The target is the Rv3235 family protein from Nocardiopsis, shown here as a sequence that may be one domain of it: MPRPHPPRRPSAIRHHRIQGAWSPRQVARLAQLTAEVLAGERTPVQVEPLLEPRPYSMLCRRAGAFRERTRPRVLRTWVHPQGPSVAEVAALIGCGRRRRVLAFRLARKDGMWVCTDLETDVGKS
The starting binder is a nanobody, numbered sequentially from its first residue: QVQLVESGGGLAKPGGSLRLSCVATGTLILIKTLGWYRQAPGKDRELVAEITILGSTNYADSVKGRFTISRDDAKNAVYLQMSDLKSEDTAVYYCNIKRWKESGPTVSEKDYWGQGTRVTVSS

Structure prediction before any mutation:
């Protein structure tokens, strides 16, 4: 059986946290990672540091809900600023032939940007 | 074939209130924003208020603090509560829904518009 020591590193997902201002690349990265969880291409724990508990729980419940074996693509993002420390992002996601909308809210907390709300058009039944 | 039906316009006195309603019929997918625009005679159509699917809002400076946008997802409706009305608020008000549209390698917007509801504020 393996001896699971936590890997010795400064952060489990150092490239996945959004830091500083909202760069388009970092916003697209967050959208891509969460879309991958929804498509079943990424485990939710890999993105946990980027989300508060409530949106993380929603994401866990909907992991794989896109029901596509094609890796999703972020086609477009749109940022709606709500002040210096809060923004809403909408992302159009392509997954095979299907199109989905992912929306999330980013807030600056303790010097870092974190997702505080997440909604998608999947799993509404 | 999405249709938007506005109601609630009419005549108001300065300082008065009106509530505009817009109900969407048909299949509406990939929504980006819902909102209200207005056009006074001889002027360009301008954004009044918009709301996103997570509830983030944007208001024209001229209506901040006086107008409130809201939505009711169960009814596919968007509302504009107008308070402290002024003569400069006189216009035709249009309901707008923007959705994402993919066209080959590009992503753009498609707008749906209502036919408009007139608001007149007489001094």
Every structure and every binding outcome described here is computed, and none has been measured.

L to A at position 30, L to K at position 54

Should L to A at position 30 and L to K at position 54 be made together, recognition of the target is predicted to deteriorate. In the baseline, L30 in CDR1 lies against the target's L92, R99, R100 and V101. L54 in CDR2 sits deeper in the contact: its backbone hydrogen-bonds to E88 and R105, and its side chain touches E88, A103, F104, R105, D117 and E119. With both mutations the modelling gives no placement trustworthy enough to read new contacts from. A likely reason is the loss of greasy surface at both sites, since alanine is small and lysine carries a charge, but the pair can't be split into separate effects. The baseline stays as it was.

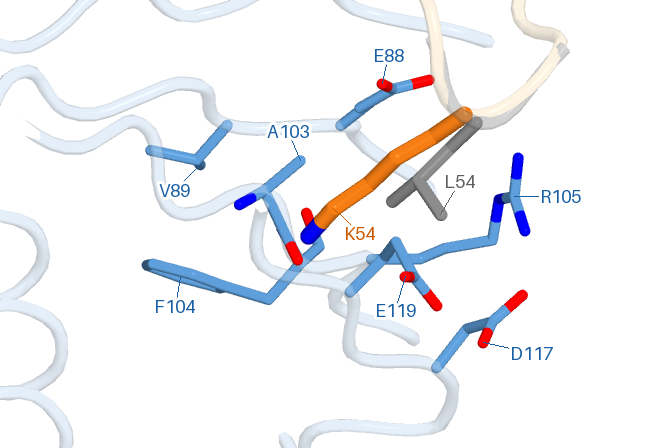
L to K at position 54, with the old side chain in gray, the new one in orange and target residues including E88, F104, R105 and E119 in blue. Only one of the repeated predictions is pictured each time, with dashes for its possible hydrogen bonds; the discussion ignores those that don't recur across predictions.

T to Q at position 52, T to I at position 57

Predicted affinity after T to Q at position 52 and T to I at position 57 stands below that of the baseline. Both residues belong to CDR2. T52 touches the target's W78 and E88 and hydrogen-bonds to E88, while T57 only grazes H80 and Q82. The candidate yields no dependable pose, so the fate of the E88 hydrogen bond is unknown. Perhaps the longer glutamine fits less well where the compact threonine sat, though nothing separates its effect from that of I57. Neither mutation is kept.

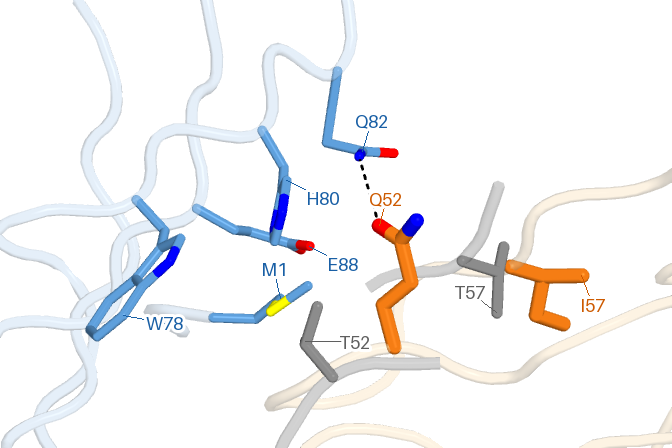
T to Q at position 52 and T to I at position 57, with the target's W78, H80, Q82 and E88.

L to I at position 54, S to P at position 56

This variant carries L to I at position 54 and S to P at position 56, and its predicted verdict is destabilizing for binding. L54 has the broad contacts described above. S56, two residues along CDR2, touches Q82 and E88 and hydrogen-bonds to the target's E88 and R105, with its backbone also bonding to E88. The complex can't be modelled reliably after the change. Proline has neither a hydroxyl nor a free backbone NH, so it probably costs some of the hydrogen bonding at position 56. How much the subtler swap at 54 adds is unresolved. The baseline is retained.

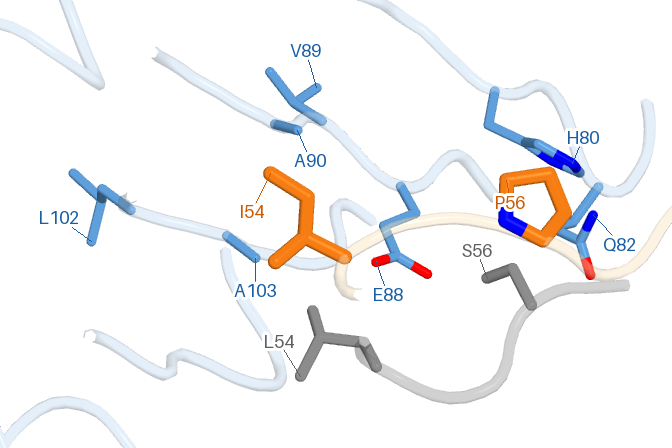
L to I at position 54 and S to P at position 56, with the target's Q82, E88 and A103 among the residues drawn.

T to L at position 33

Should T to L at position 33 be made, recognition of the target is predicted to improve. T33 in CDR1 rests on the target's W78, and L33 rests on the same tryptophan. The contact partner doesn't change, but the side chain does: leucine is larger and wholly nonpolar, which plausibly suits an aromatic neighbour better than threonine. L33 is carried forward, and this candidate becomes the baseline.

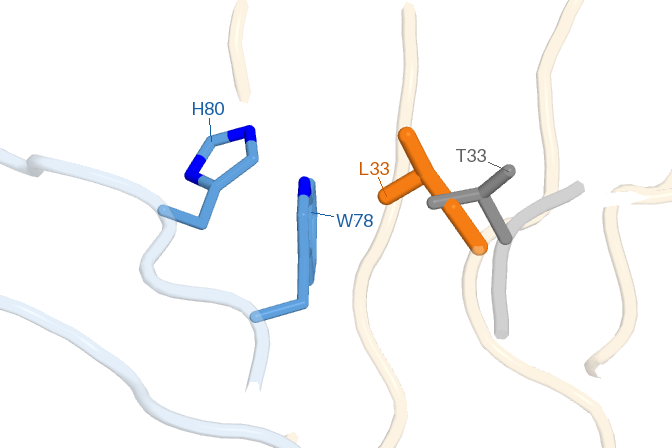
T to L at position 33, with the target's W78 and H80.

W to V at position 100

Predicted affinity after W to V at position 100 stands far below that of the baseline. W100 in CDR3 is a broad aromatic residue lying against the target's R76, W78, A90 and L92. Valine is nonpolar too, but much smaller, and the modelled complex loses its well-defined arrangement. The simplest inference is that, in this background, valine can't fill the space tryptophan occupies. W100 stays.

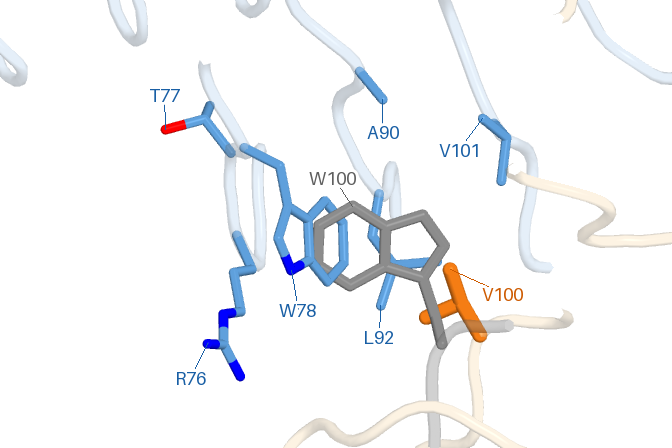
W to V at position 100, with target residues including R76, W78, A90 and L92.

E to L at position 102

The variant is E to L at position 102, and its predicted verdict is strongly destabilizing for binding. E102 in CDR3 touches the target's R99 and forms a salt bridge with it, pairing a negative charge with a positive one. Leucine has no charge to offer, which probably explains much of the loss, although no reliable pose is available to show what replaces the contact. E102 stays in the baseline.

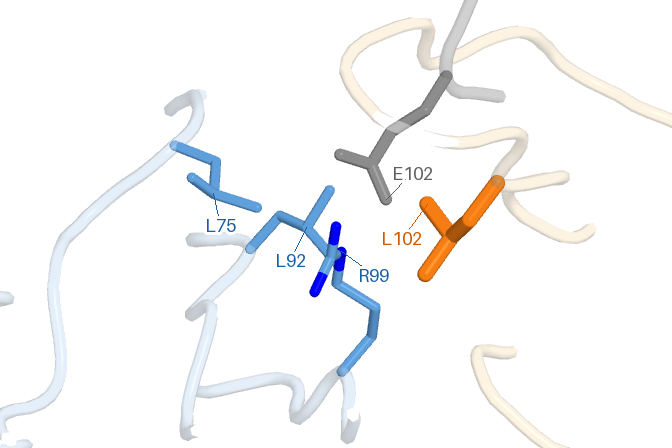
E to L at position 102, with the target's L75, L92 and R99.

S to Y at position 56, W to Y at position 100

Should S to Y at position 56 and W to Y at position 100 be made together, recognition of the target is predicted to deteriorate badly. In the baseline, S56 hydrogen-bonds to the target's E88 and R105, while W100 covers R76, W78, A90 and L92. The candidate has no trustworthy pose. Tyrosine is far bulkier than serine, and crowding at position 56 is one possible cause. It is also smaller than tryptophan at position 100, and the trial doesn't show which change matters more. Both are dropped.

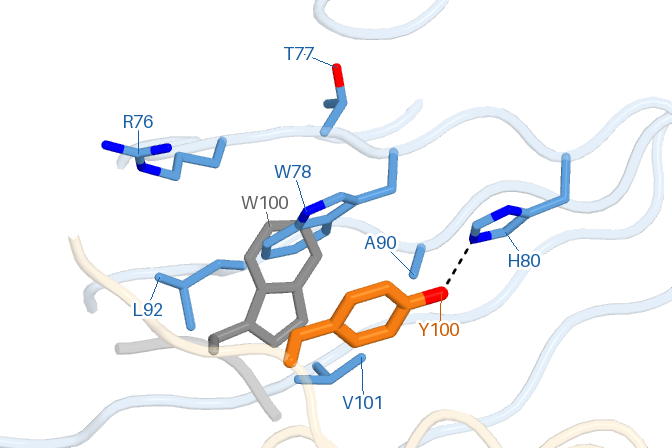
W to Y at position 100, with target residues including R76, W78, A90 and L92.

L to E at position 30

Predicted affinity after L to E at position 30 stands far below that of the baseline. L30 now touches the target's R99, R100 and V101. A glutamate beside two arginines might look attractive on charge alone, yet the prediction goes the other way, and the pose is too uncertain to show where E30 goes. One inference is that losing leucine's nonpolar surface costs more than the added charge returns. L30 stays.

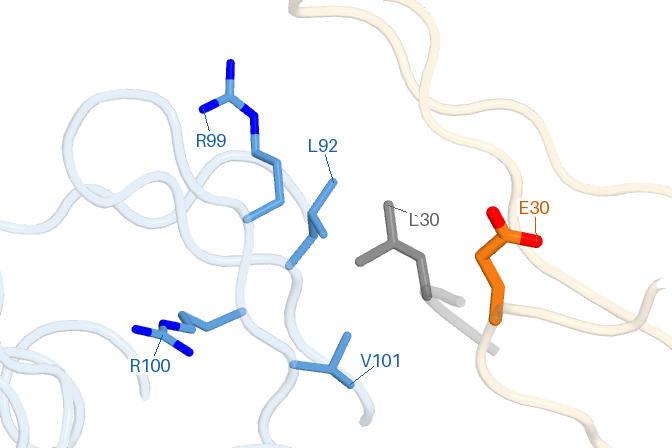
L to E at position 30, with the target's L92, R99, R100 and V101.

K to I at position 32

The variant is K to I at position 32, and its predicted verdict is strongly stabilizing for binding. K32 in CDR1 lies against the target's W78. I32 keeps that contact and adds A90. Nearby, L33 now also reaches H80, K98 touches W78, and E109 forms a salt bridge with R76, while the backbone hydrogen bond from L54 to E88 disappears. Isoleucine probably suits this nonpolar spot better than a charged lysine. I32 joins L33 in the new baseline.

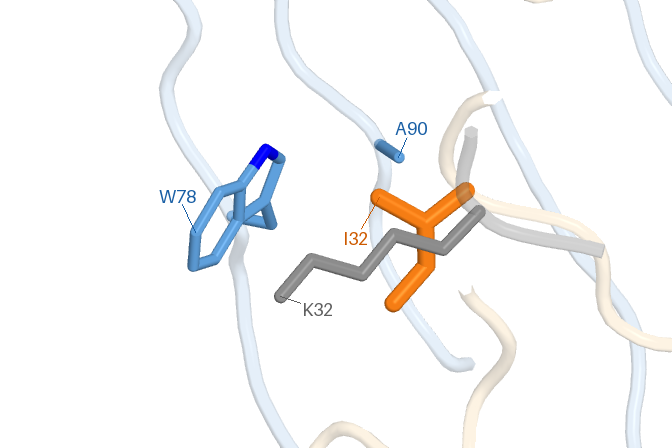
K to I at position 32, with the target's W78 and A90.

S to K at position 56

Should S to K at position 56 be made, recognition of the target is predicted to deteriorate. S56 hydrogen-bonds to the target's E88. K56 still touches E88 but no longer makes that bond, and its positive charge comes close to R105. Repulsion between these like charges is a reasonable explanation. The contact between L33 and H80 also goes. S56 remains in the baseline.

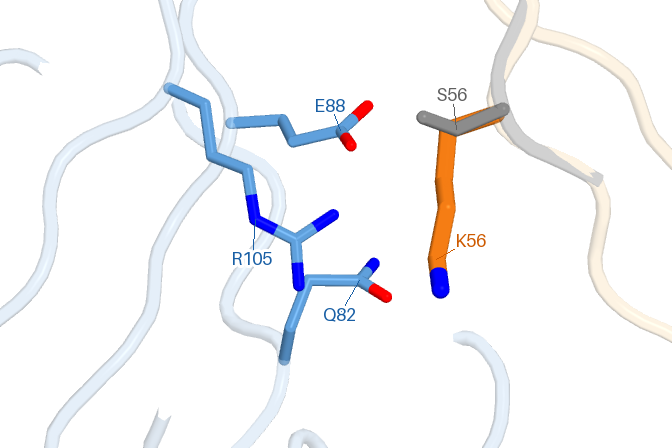
S to K at position 56, with the target's Q82, E88 and R105.

V to K at position 107

Predicted affinity after V to K at position 107 stands below that of the baseline. V107 in CDR3 touches the target's R76 and L92, and its backbone hydrogen-bonds to R76. K107 keeps the backbone bond but loses the side-chain contacts. Elsewhere, the salt bridges from E102 to R99 and from E109 to R76 vanish, while the backbones of K101 and G104 gain hydrogen bonds to R99 and L30 gains contact with R100. A charged lysine is likely a poor replacement for valine's nonpolar contact with L92. V107 stays.

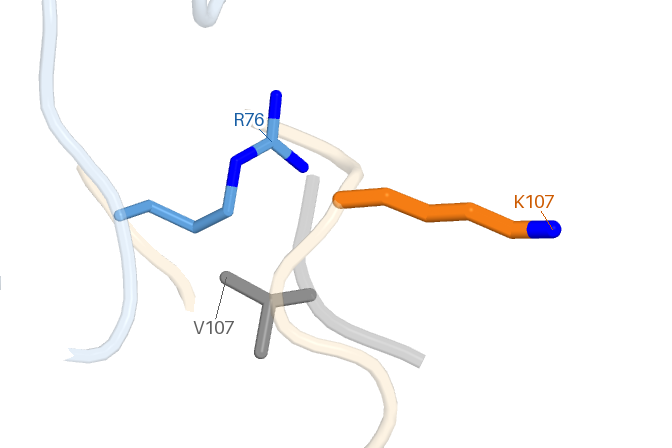
V to K at position 107, with the target's R76.

L to S at position 30, E to R at position 102

This variant combines L to S at position 30 with E to R at position 102, and its predicted verdict is strongly destabilizing for binding. L30 lies against the target's L92, R99 and V101, whereas S30 has only marginal contact with L92 and V101. E102's salt bridge with R99 gives way to R102, which puts two positive charges near each other. That reversal of charge is a plausible contributor, but the loss at position 30 can't be separated from it. The baseline is unchanged.

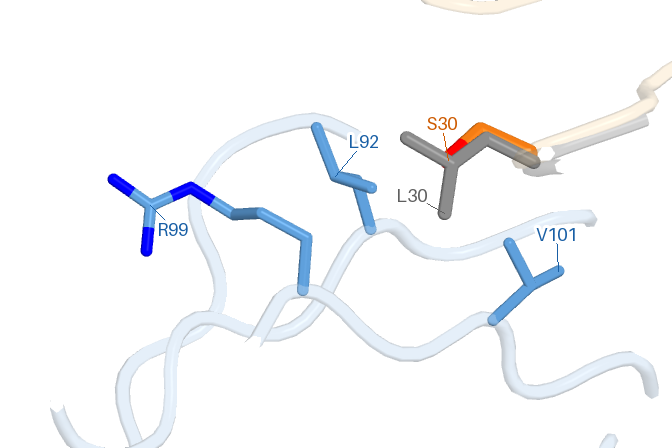
L to S at position 30, with the target's L92, R99 and V101.

E to F at position 102

Should E to F at position 102 be made, recognition of the target is predicted to deteriorate. F102 touches the target's L75, L92 and R99, so it reaches more residues than E102 does, but it can't form the salt bridge with R99. The salt bridge between E109 and R76 is lost as well, and L30 gains contact with R100. The inference is that added aromatic contact doesn't make up for the missing charge. E102 stays.

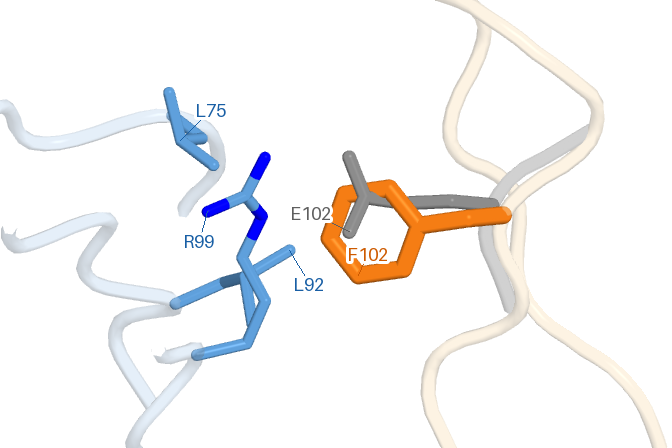
E to F at position 102, with the target's L75, L92 and R99.

S to D at position 56

Predicted affinity after S to D at position 56 stands far below that of the baseline. S56 hydrogen-bonds to the target's E88. Aspartate brings a negative charge towards that negatively charged residue, so repulsion is a likely cause, though the modelling finds no firm pose in which to check it. S56 is kept.

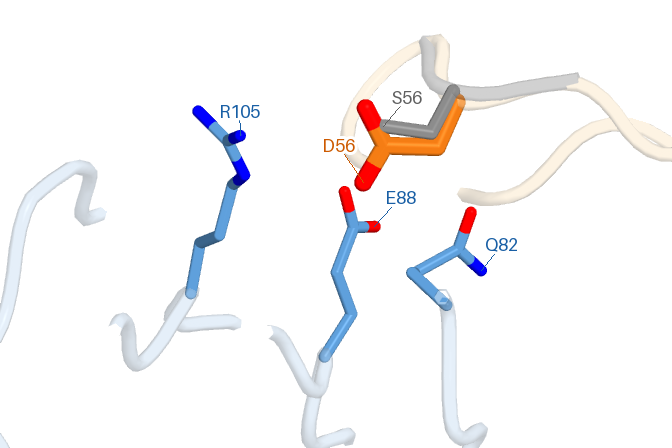
S to D at position 56, with the target's Q82, E88 and R105.

I to K at position 53, W to V at position 100

The variant pairs I to K at position 53 with W to V at position 100, and its predicted verdict is stabilizing for binding. I53 in CDR2 touches the target's A103, and K53 touches A103 and T120. W100 lies against R76, T77, W78 and L92, while V100 keeps only W78 and L92. The binder also shifts on the target. L30 gains contact with R100 and a backbone hydrogen bond to D121, and L54 regains its backbone bond to E88. In exchange, E50 loses H80 and K98 loses W78.

V100 alone was predicted to be far worse in the earlier background, which still had K32. K53, I32 or the shifted pose may account for the difference, and the contacts don't settle which. Both mutations are carried forward.

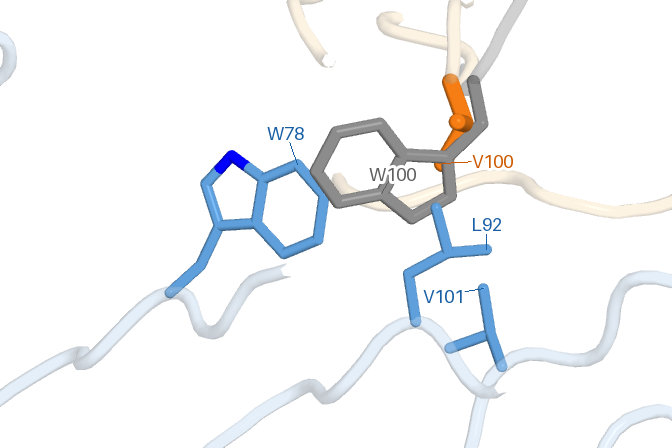
W to V at position 100, with the target's W78, L92 and V101.

The overall best

The last candidate is the overall best, with a predicted affinity far above that of the starting nanobody. It differs by I32, L33, K53 and V100: QVQLVESGGGLAKPGGSLRLSCVATGTLILIILLGWYRQAPGKDRELVAEITKLGSTNYADSVKGRFTISRDDAKNAVYLQMSDLKSEDTAVYYCNIKRVKESGPTVSEKDYWGQGTRVTVSS

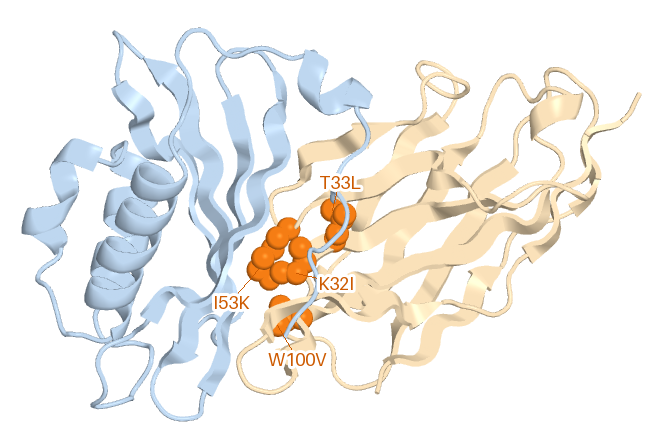
The whole final complex, with the target in pale blue, the binder in pale orange and the side chains that differ from the start as orange spheres.

What this target wants from a binder

The predictions favor nonpolar side chains in CDR1 facing W78 and H80: isoleucine at 32 and leucine at 33. They also favor leucine at 30, beside R99, R100 and V101. Glutamate fails there by itself, while alanine and serine were tried only alongside other mutations.

Position 102 calls for a negative charge to pair with R99. Leucine and phenylalanine each do worse there, and arginine does worse in a pair. Position 56 favors a small, polar serine near E88 and R105. Lysine and aspartate both weaken the prediction, so a charge of either sign is best avoided, and proline and tyrosine fare no better in combinations. Valine at 107 is preferred to lysine.

Some advice is less certain. Leucine at 54 has wide contacts and is worth keeping, but its replacements were never tested alone, and the same holds for threonine at 52. At position 100 the best choice depends on the background: valine is favored only together with K53, after I32 is in place. Changes there are best judged in the context of the whole interface.